The most distinctive residue of this site is a phenylalanine on an open strand, flanked by two more phenylalanines and ringed by charged side chains. It belongs to a CSD (cold-shock domain) containing protein from Actinomycetes, a family best known for binding nucleic acids; the sequence shown may be one domain of the protein. The binder was a 94-residue minibinder. Changes in binding, like the structures themselves, were predicted and never measured.

Target sequence: MRVVQVATGRILRFDDDRGFGFIAPDAGSEDVFVHANDLLDEKSAFKPGTAVEFEIEEGNRGLKAVDVRAVGGRRPSGSGGGSGFSVELTETLLERMPELTGGQVLRIRQLVADVARDQGVSL

Starting binder: SKEEIVEAGGYIVSLTERGSLWVKRDGADDAIRILTPEDSKYATVTIEADKNDTSITVNITLKEKLKNIQRIKDRAERAKKLGINVTITVIKDN

Modelled complex:
Amino acid sequence: MRVVQVATGRILRFDDDRGFGFIAPDAGSEDVFVHANDLLDEKSAFKPGTAVEFEIEEGNRGLKAVDVRAVGGRRPSGSGGGSGFSVELTETLLERMPELTGGQVLRIRQLVADVARDQGVSL
Amino acid sequence: SKEEIVEAGGYIVSLTERGSLWVKRDGADDAIRILTPEDSKYATVTIEADKNDTSITVNITLKEKLKNIQRIKDRAERAKKLGINVTITVIKDN
């Protein structure tokens, strides 16, 4: 059966050792099963509450997710500039604080990096 | 929202925090859904492994007003054929 639906949701849990978990879709009321073989990111990215994008396969046994990726994940690393944390911070600032100027965003990044260095936190 | 996972005898039974109930063989890439979250509003579930961890018993009590009881029984029969001990009891909700 070929039923492909693009959906979003959140991880309910993912058991790394057993290699499966469940997703609560943002739309609809049914939980969706996911197997490790259908994850497009590292298993460690799929913690409870992680936002995901996926396709649903409907079958006679229930709903199964395929092509599951974490939302807000990076494209596979290209020639990278900053760390993943620094990139995600920048994107979050631009999205959630659109009133900030580019210069303000850069200064916030520097402040966060300075605080992390002073605290011994690796970014 | 009470999640539970029980593994015994090469089988895994999962109850999600939203109340859906799933069964699978260990290592398989698919699972059988017995209850949806909507079904669980009218259900009580216990999941126990026997003392030797060779089998799992699933006891499901359903309220009579649940509209999909026969569908749930059919799914339970598939789980029984898989090798899991499933018992369904239907009670009157007055």
């Amino acid at each position: 059966m070929r039923v492909v639906q693009v959906a979003t949701g959140r991880i309910l849990r993912f058991d790394d050792d057993r290699g499966f978990g469940f997703i609560a879709p943002d739309a609809g009321s049914e939980d969706v099963f996911v197997h490790a073989n259908d994850l497009l990111d590292e298993k460690s990215a799929f913690k409870p509450g992680t936002a995901v994008e996926f396709e649903i396969e409907e079958g006679n046994r229930g709903l199964k997710a395929v092509d599951v990726r974490a939302v807000g994940g990076r494209r596979p690393s290209g020639s990278g500039g900053g760390s993943g944390f620094s990139v995600e911070l920048t994107e979050t600032l631009l999205e959630r604080m659109p009133e900030l100027t580019g210069g303000q965003v850069l200064r916030i990044r520097q402040l966060v990096a300075d605080v992390a260095r002073d605290q011994g936190v690796s970014l | 929202s009470k999640e539970e996972i029980v593994e015994a005898g090469g089988y895994i039974v999962s109850l999600t925090e939203r109340g859906s109930l799933w069964v699978k063989r260990d290592g398989a890439d698919d699972a059988i859904r017995i209850l949806t979250p909507e079904d669980s509003k009218y259900a009580t579930v216990t999941i126990e492994a026997d003392k030797n961890d060779t089998s799992i018993t699933v006891n499901i009590t359903l309220k009579e007003k649940l509209k999909n009881i026969q569908r749930i029984k059919d799914r339970a029969e598939r789980a029984k054929k898989l090798g899991i001990n499933v018992t369904i009891t239907v009670i009157k909700d007055n």

The central phenylalanine is target Phe22, with Phe20 and Phe33 beside it. Around them lie target Arg13, Arg18, Arg61 and Lys64, which are positive, and Glu30 and Asp31, which are negative. In the starting model, binder Trp22 covered Phe22 and Phe33, while binder Arg18 paired with Asp31. This design was the first reference.

## Candidate 1: glutamate 3 to arginine, alanine 28 to asparagine

The short version for glutamate 3 to arginine with alanine 28 to asparagine: much worse predicted binding. The reference stayed as it was. Binder Glu3, in a loop, had formed a salt bridge with target Arg13; Ala28, in another loop, only grazed target His35. The model could not place the new pair reliably. Arginine 3 would set positive charge against positive charge, a likely contributor, though the swaps were not separated.

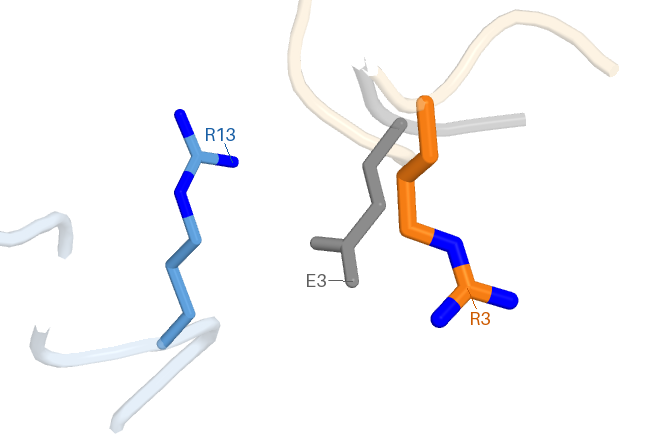
Glutamate 3 to arginine, laid onto the earlier pose near target Arg13, with the old side chain gray, the new one orange and the target blue. Each close-up shows one of several predicted models, with close polar atoms joined by dashes; the discussion ignores those that don't recur across predictions.

## Candidate 2: arginine 18 to lysine, isoleucine 32 to valine

Arginine 18 to lysine with isoleucine 32 to valine, compared with the reference, produced far looser predicted binding, and was not kept. Binder Arg18, in a loop, packed on target Leu12, Ala24 and Asp31, formed a salt bridge with Asp31, and hydrogen-bonded through its side chain to the backbone of Ser29. Ile32, on strand 4, packed on target Arg61. No trustworthy pose emerged. Lysine keeps the charge but is a less versatile hydrogen-bonding group, which may have mattered; valine's share is unknown.

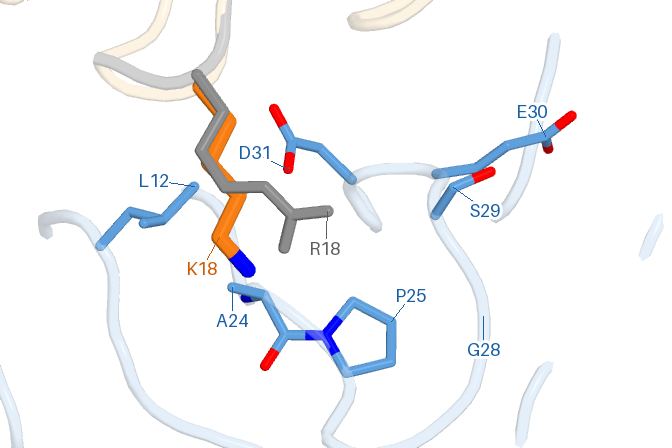
Arginine 18 to lysine, laid onto the earlier pose among target Leu12, Ala24, Ser29 and Asp31.

## Candidate 3: serine 14 to glutamine

Had serine 14 to glutamine been adopted, the target was predicted to be held far more weakly, so the reference stood. Binder Ser14, on strand 2, sat against target Phe22. With glutamine there, the model lost confidence in the whole arrangement. This swap was made alone, so the predicted loss belongs to it. Glutamine is much larger than serine, and there may have been little room for it.

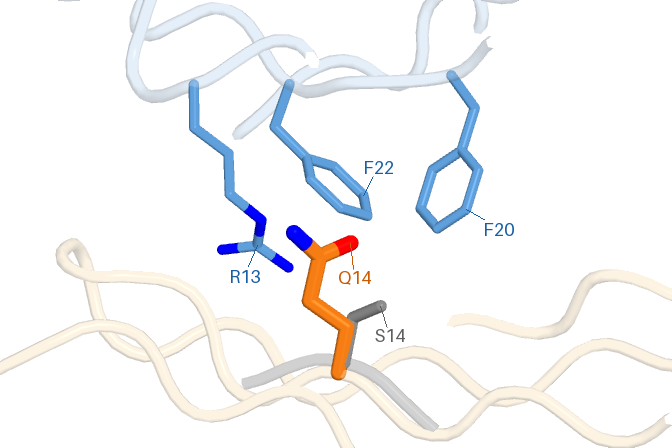
Serine 14 to glutamine, laid onto the earlier pose near target Arg13, Phe20 and Phe22.

## Candidate 4: arginine 18 to asparagine, serine 20 to threonine

The change of arginine 18 to asparagine and serine 20 to threonine was predicted to hurt binding badly; the reference was retained. Both binder residues met target Asp31: Arg18 through its salt bridge and packing, Ser20, on strand 3, through a hydrogen bond and packing. The pair left no dependable pose. Asparagine carries no charge to answer Asp31, a plausible part of the loss, but threonine's effect cannot be separated.

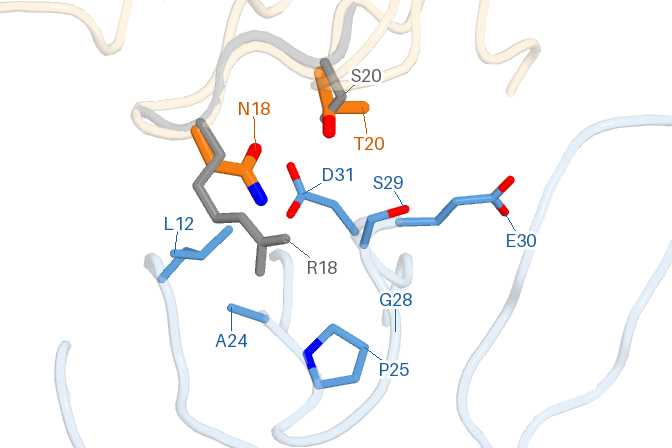
Arginine 18 to asparagine and serine 20 to threonine, laid onto the earlier pose around target Asp31.

## Candidate 5: leucine 66 to aspartate

The leucine 66 to aspartate mutation was predicted to boost affinity for the target by a large margin, and it became the new reference. Binder residue 66 lies in a loop and had no lasting contact with the target, either as leucine or as aspartate. The contacts therefore do not explain the gain. An exposed loop may simply suit a charged side chain better than a greasy one.

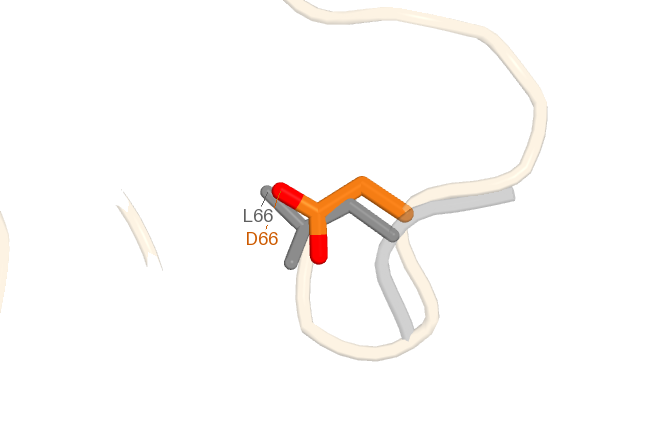
Leucine 66 to aspartate, with no target residue close enough to be drawn.

## Candidate 6: tyrosine 11 to leucine, arginine 78 to leucine

Judged against the reference, tyrosine 11 to leucine with arginine 78 to leucine conferred weaker predicted binding, and was set aside. Tyr11, on strand 2, touched nothing on the target before or after. Binder Arg78, on helix 2, had packed on target Asn60 and hydrogen-bonded to its backbone; leucine did neither. Nearby binder Arg75 picked up hydrogen bonds to the backbone of Asn60 and Arg61 and packed on Arg61, apparently without making up the difference. Leucine's lack of hydrogen-bonding ability may have contributed.

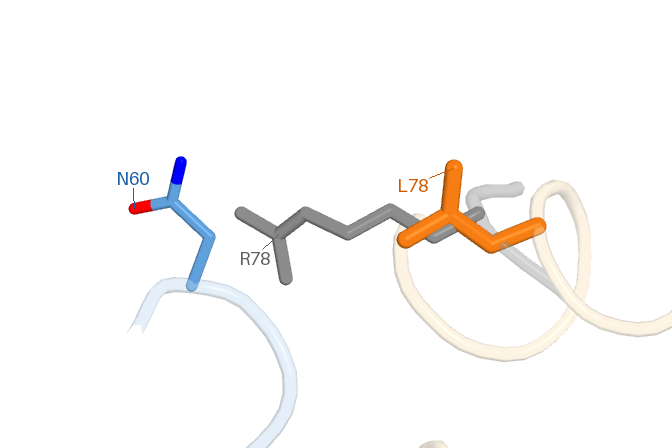
Arginine 78 to leucine, near target Asn60.

## Candidate 7: isoleucine 5 to alanine, arginine 33 to tyrosine

The short version for isoleucine 5 to alanine with arginine 33 to tyrosine: far worse predicted binding, with no change of reference. Ile5, on strand 1, had packed on target Arg13. Binder Arg33, on strand 4, had a salt bridge with target Glu30, packing on Gly62 and a backbone-to-backbone hydrogen bond with Arg61. The model could not settle on a pose for the pair. Tyrosine's bulky ring may have fitted poorly, but the two swaps came together.

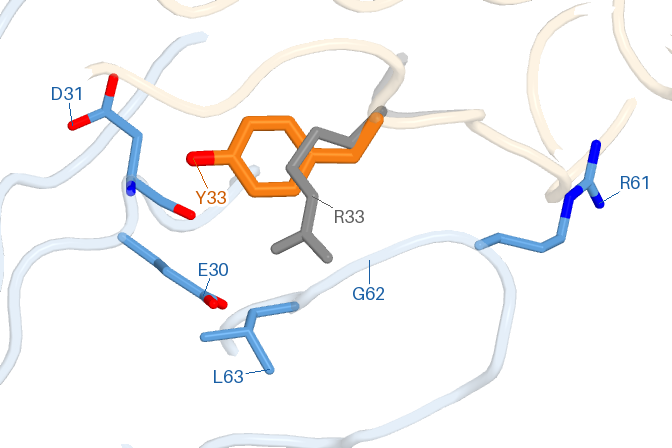
Arginine 33 to tyrosine, laid onto the earlier pose near target Glu30, Arg61 and Gly62.

## Candidate 8: glutamate 17 to phenylalanine, isoleucine 32 to threonine

Glutamate 17 to phenylalanine with isoleucine 32 to threonine produced looser predicted binding than the reference, which was kept. Binder Glu17, in a loop, had packed on target Leu12; phenylalanine packed on target Glu95 instead. Residue 32 stayed against target Arg61 as threonine, and binder Ile5 and Ile12 newly met target Arg18. A greasy ring beside a charged glutamate offers little obvious benefit, which may be part of the reason.

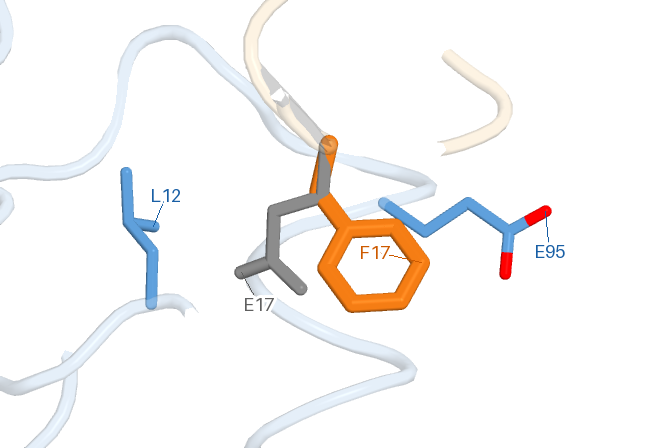
Glutamate 17 to phenylalanine, with the old binder laid onto the new pose, near target Leu12 and Glu95.

## Candidate 9: lysine 24 to phenylalanine, arginine 33 to asparagine

With lysine 24 to phenylalanine and arginine 33 to asparagine adopted, the target was predicted to be held more tightly, and both swaps passed into the reference. Binder residue 24, on strand 3, packed on target Phe20 and Phe33 before and after. Asparagine 33 gave up the salt bridge with Glu30 and the packing on Gly62 but kept the backbone bond with Arg61. Binder Arg75 gained contacts with Asn60 and Arg61, while Ile32 lost its packing on Arg61. An aromatic ring suits aromatic neighbors, a likely but unisolated source of the gain.

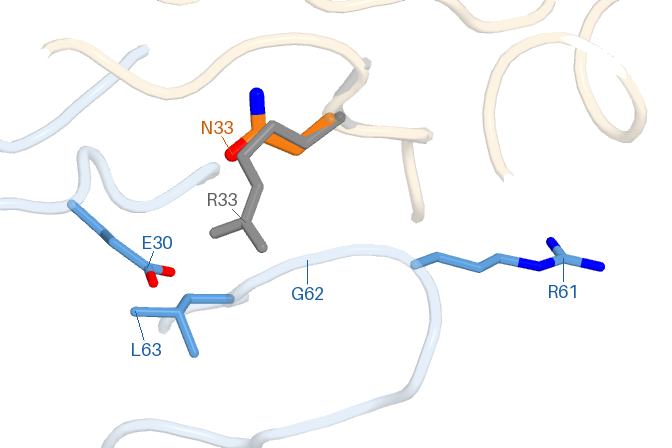
Arginine 33 to asparagine, near target Glu30, Arg61 and Gly62.

## Candidate 10: glutamate 17 to asparagine, arginine 18 to isoleucine

The change of glutamate 17 to asparagine and arginine 18 to isoleucine was predicted to hurt binding severely, and the reference held. Glu17 had packed on target Leu12, and binder Arg18 had its salt bridge with Asp31, its hydrogen bond to the backbone of Ser29 and its packing. No credible pose was returned. Isoleucine cannot pair with the charge on Asp31, which probably counted, though asparagine 17 was present too.

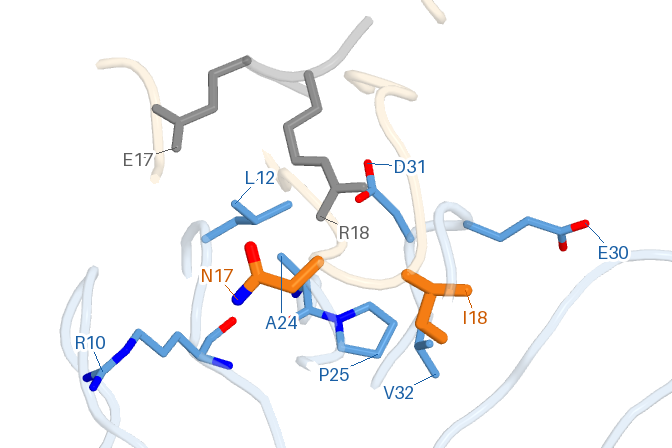
Arginine 18 to isoleucine and glutamate 17 to asparagine, laid onto the earlier pose near target Leu12, Ala24 and Asp31.

## Candidate 11: isoleucine 5 to alanine, phenylalanine 24 to leucine

The isoleucine 5 to alanine and phenylalanine 24 to leucine mutations were predicted to spare affinity for the target, leaving it about the same; the reference did not change. Alanine 5 lost the packing on target Arg13 and Phe20. Leucine 24 still packed on Phe20 and Phe33, as another hydrophobic side chain might be expected to. Elsewhere, binder Ser14 gained a hydrogen bond to Arg13, Ile32 packed on Arg61 and Arg75 on Asn60, perhaps offsetting the loss.

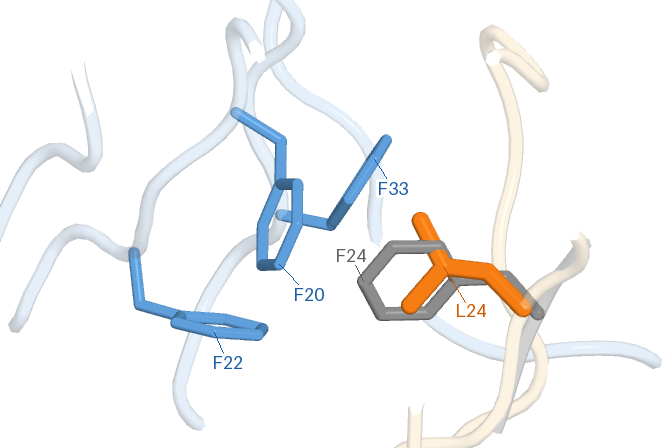
Phenylalanine 24 to leucine, near target Phe20, Phe22 and Phe33.

## Candidate 12: arginine 75 to lysine

Judged against the reference, arginine 75 to lysine conferred no real change in predicted binding, and was not carried forward. On helix 2, the arginine side chain had hydrogen-bonded to the backbone of target Asn60 and Arg61 and packed on Arg61. Lysine kept only the bond to the backbone of Arg61. Either side chain can hydrogen-bond there, which may be why so little changed.

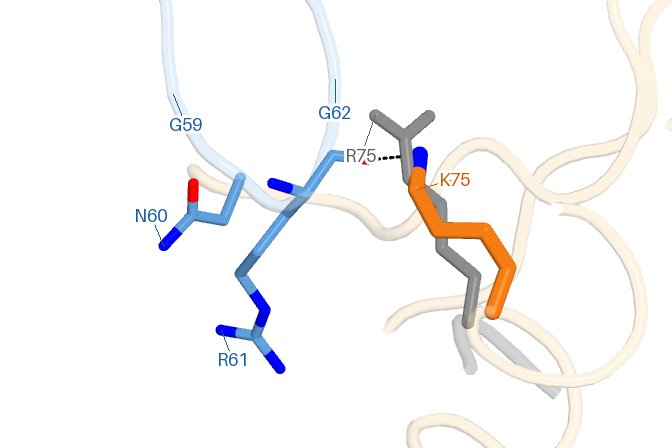
Arginine 75 to lysine, near target Asn60 and Arg61.

## Candidate 13: serine 14 to isoleucine, aspartate 30 to asparagine

The short version for serine 14 to isoleucine with aspartate 30 to asparagine: much worse predicted binding, and the reference remained. Ser14 had rested on target Phe22; binder Asp30, in a loop, had a salt bridge with target Arg61. The model gave no pose worth trusting. Asparagine lacks the negative charge that answered Arg61, a possible cause, but the larger side chain at 14 may equally be to blame.

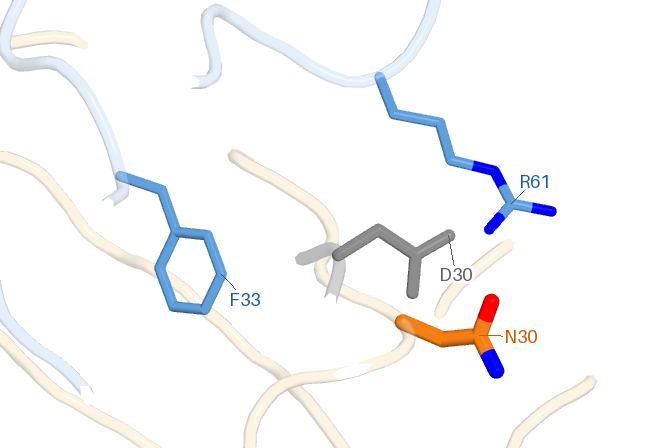
Aspartate 30 to asparagine, laid onto the earlier pose near target Phe33 and Arg61.

## Candidate 14: alanine 28 to glutamine

Alanine 28 to glutamine produced predicted binding equivalent to the reference, which was kept. This loop residue had skimmed target Phe33 and His35; glutamine skimmed only His35. Its neighbors shifted more: binder Asp29 left His35 and lost its backbone hydrogen bond to Lys64, though it now packed on Lys64, and Asp30 lost its salt bridge with Arg61. Ile32 gained packing on Arg61. Why these changes balanced is not clear from the contacts.

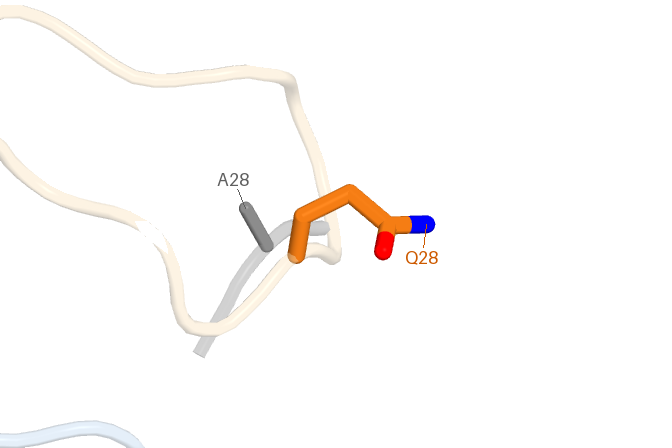
Alanine 28 to glutamine, with no target residue close enough to be drawn.

## Candidate 15: glutamate 17 to leucine

Had glutamate 17 to leucine been adopted, the target was predicted to be held about equally tightly, so the reference stayed. Glutamate had packed on target Leu12; leucine turned to a glancing contact with target Glu91, Leu94 and Glu95. Binder Ile5 gained packing on target Arg18, and Ile32 on Arg61. Those gains may have covered the loss.

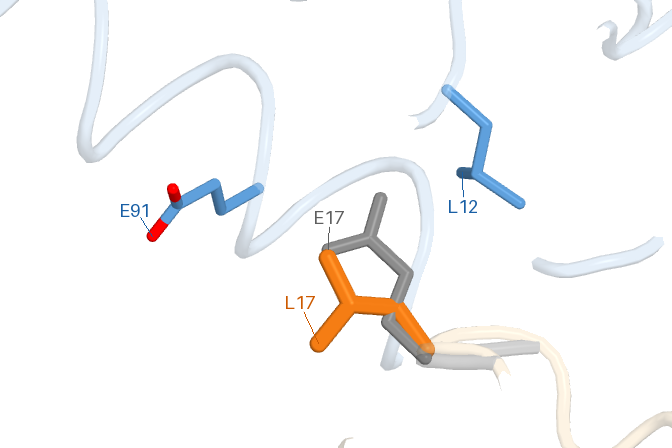
Glutamate 17 to leucine, with the old binder laid onto the new pose, near target Leu12 and Glu91.

## Candidate 16: glutamate 17 to methionine, arginine 75 to glutamate

The change of glutamate 17 to methionine and arginine 75 to glutamate was predicted to hurt binding greatly, and was dropped. The binder moved to a different pose. Methionine 17 packed on target Arg96 and Met97 instead of Leu12. Glutamate 75 left Asn60 and Arg61, formed a salt bridge with Arg107, packed on Gln110 and Leu111, and sat near the like charge of Asp114. That last clash of charge may have added to the loss, but neither swap was isolated.

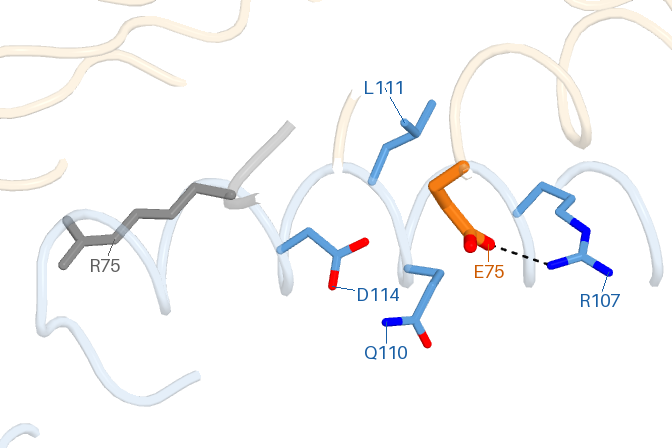
Arginine 75 to glutamate, with the old binder laid onto the new pose, near target Arg107, Gln110, Leu111 and Asp114.

## Candidate 17: arginine 18 to glycine, asparagine 33 to aspartate

The arginine 18 to glycine and asparagine 33 to aspartate mutations were predicted to compromise affinity for the target heavily; the reference was unchanged. Binder Arg18 had held Asp31, Ser29, Leu12 and Ala24, while Asn33 had shared a backbone-to-backbone hydrogen bond with Arg61. The resulting pose could not be trusted. Glycine has no side chain to replace any of arginine's contacts, a likely factor, with aspartate's part unresolved.

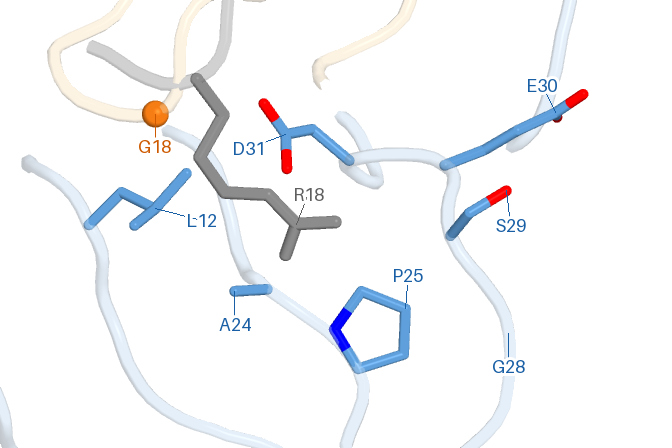
Arginine 18 to glycine, near target Leu12, Ala24, Ser29 and Asp31.

## Candidate 18: glutamate 7 to lysine, aspartate 29 to glycine

Judged against the reference, glutamate 7 to lysine with aspartate 29 to glycine conferred greatly diminished predicted binding, and neither was kept. Glu7, on strand 1, had a salt bridge with target Arg18. Asp29, in a loop, packed on His35 and met Lys64 through both a salt bridge and a backbone hydrogen bond. The model lost its grip on the pose. Both swaps removed a negative charge facing a positive one, a probable cause that cannot be divided between them.

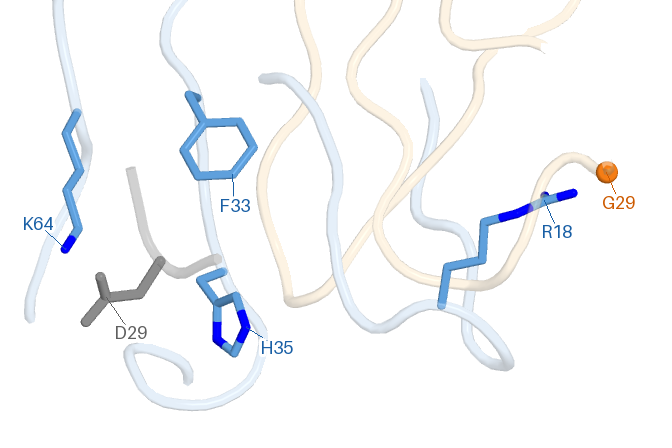
Aspartate 29 to glycine, laid onto the earlier pose near target His35 and Lys64.

## Candidate 19: aspartate 30 to glutamate, arginine 75 to glutamine

The short version for aspartate 30 to glutamate with arginine 75 to glutamine: better predicted binding, and both entered the reference. Glutamate 30 kept the salt bridge with target Arg61 and added packing on it. Glutamine 75 kept its side-chain hydrogen bonds to the backbone of Asn60 and Arg61 but gave up packing on Arg61, where binder Ile32 now packed. Glutamate's longer side chain, with the same charge, may have helped; the two swaps were not tested apart.

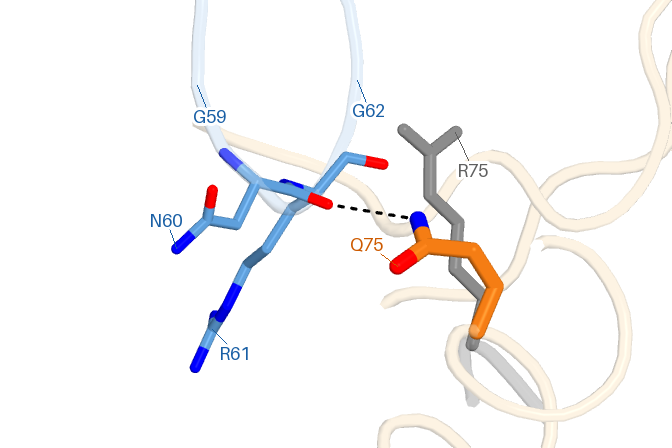
Arginine 75 to glutamine, near target Asn60 and Arg61.

## The final design

The last reference was the best overall, predicted to bind far better than the starting design. It carried aspartate 66, phenylalanine 24, asparagine 33, glutamate 30 and glutamine 75.

Final binder: SKEEIVEAGGYIVSLTERGSLWVFRDGADEAINILTPEDSKYATVTIEADKNDTSITVNITLKEKDKNIQRIKDQAERAKKLGINVTITVIKDN

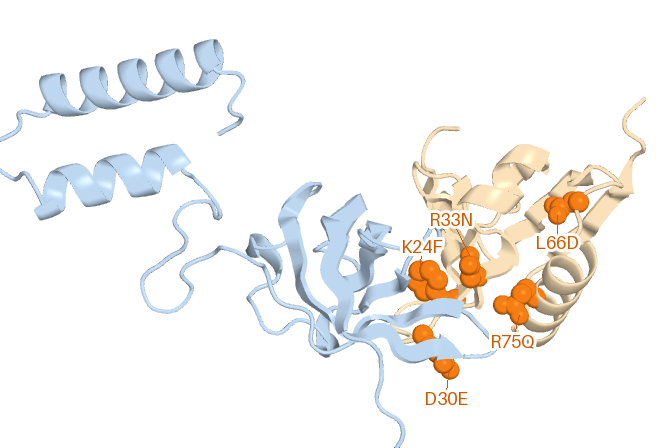
The whole final complex, target pale blue and binder pale orange, with the side chains that differ from the start as orange spheres.

## What this target wants from a binder

The predictions favor an arginine at binder position 18, set against target Asp31 and the backbone of Ser29. Lysine, asparagine, isoleucine and glycine all fared far worse there, though always alongside another swap. They also favor a small residue at 14, against Phe22: glutamine alone was heavily penalized, and isoleucine failed in company.

Over target Phe20 and Phe33, position 24 appears to want a hydrophobic side chain. Phenylalanine arrived with a gain and leucine roughly held it, both in paired swaps. Negative charge seems to suit positions 3, 7, 29 and 30, facing target Arg13, Arg18, Lys64 and Arg61; swaps that removed it did badly, but never alone. At 30, glutamate came with an improvement.

Position 75 calls for a side chain that can hydrogen-bond to the backbone near Asn60 and Arg61. Lysine was neutral there and glutamine part of a gain, while glutamate accompanied a changed pose and a large loss. Position 33 accepted asparagine despite the lost salt bridge, but tyrosine and aspartate came with large losses. Position 17 tolerated leucine and position 28 glutamine, so neither looks decisive.

Finally, the large predicted gain from aspartate 66, away from the target, suggests checking exposed greasy residues outside the interface as well as those within it.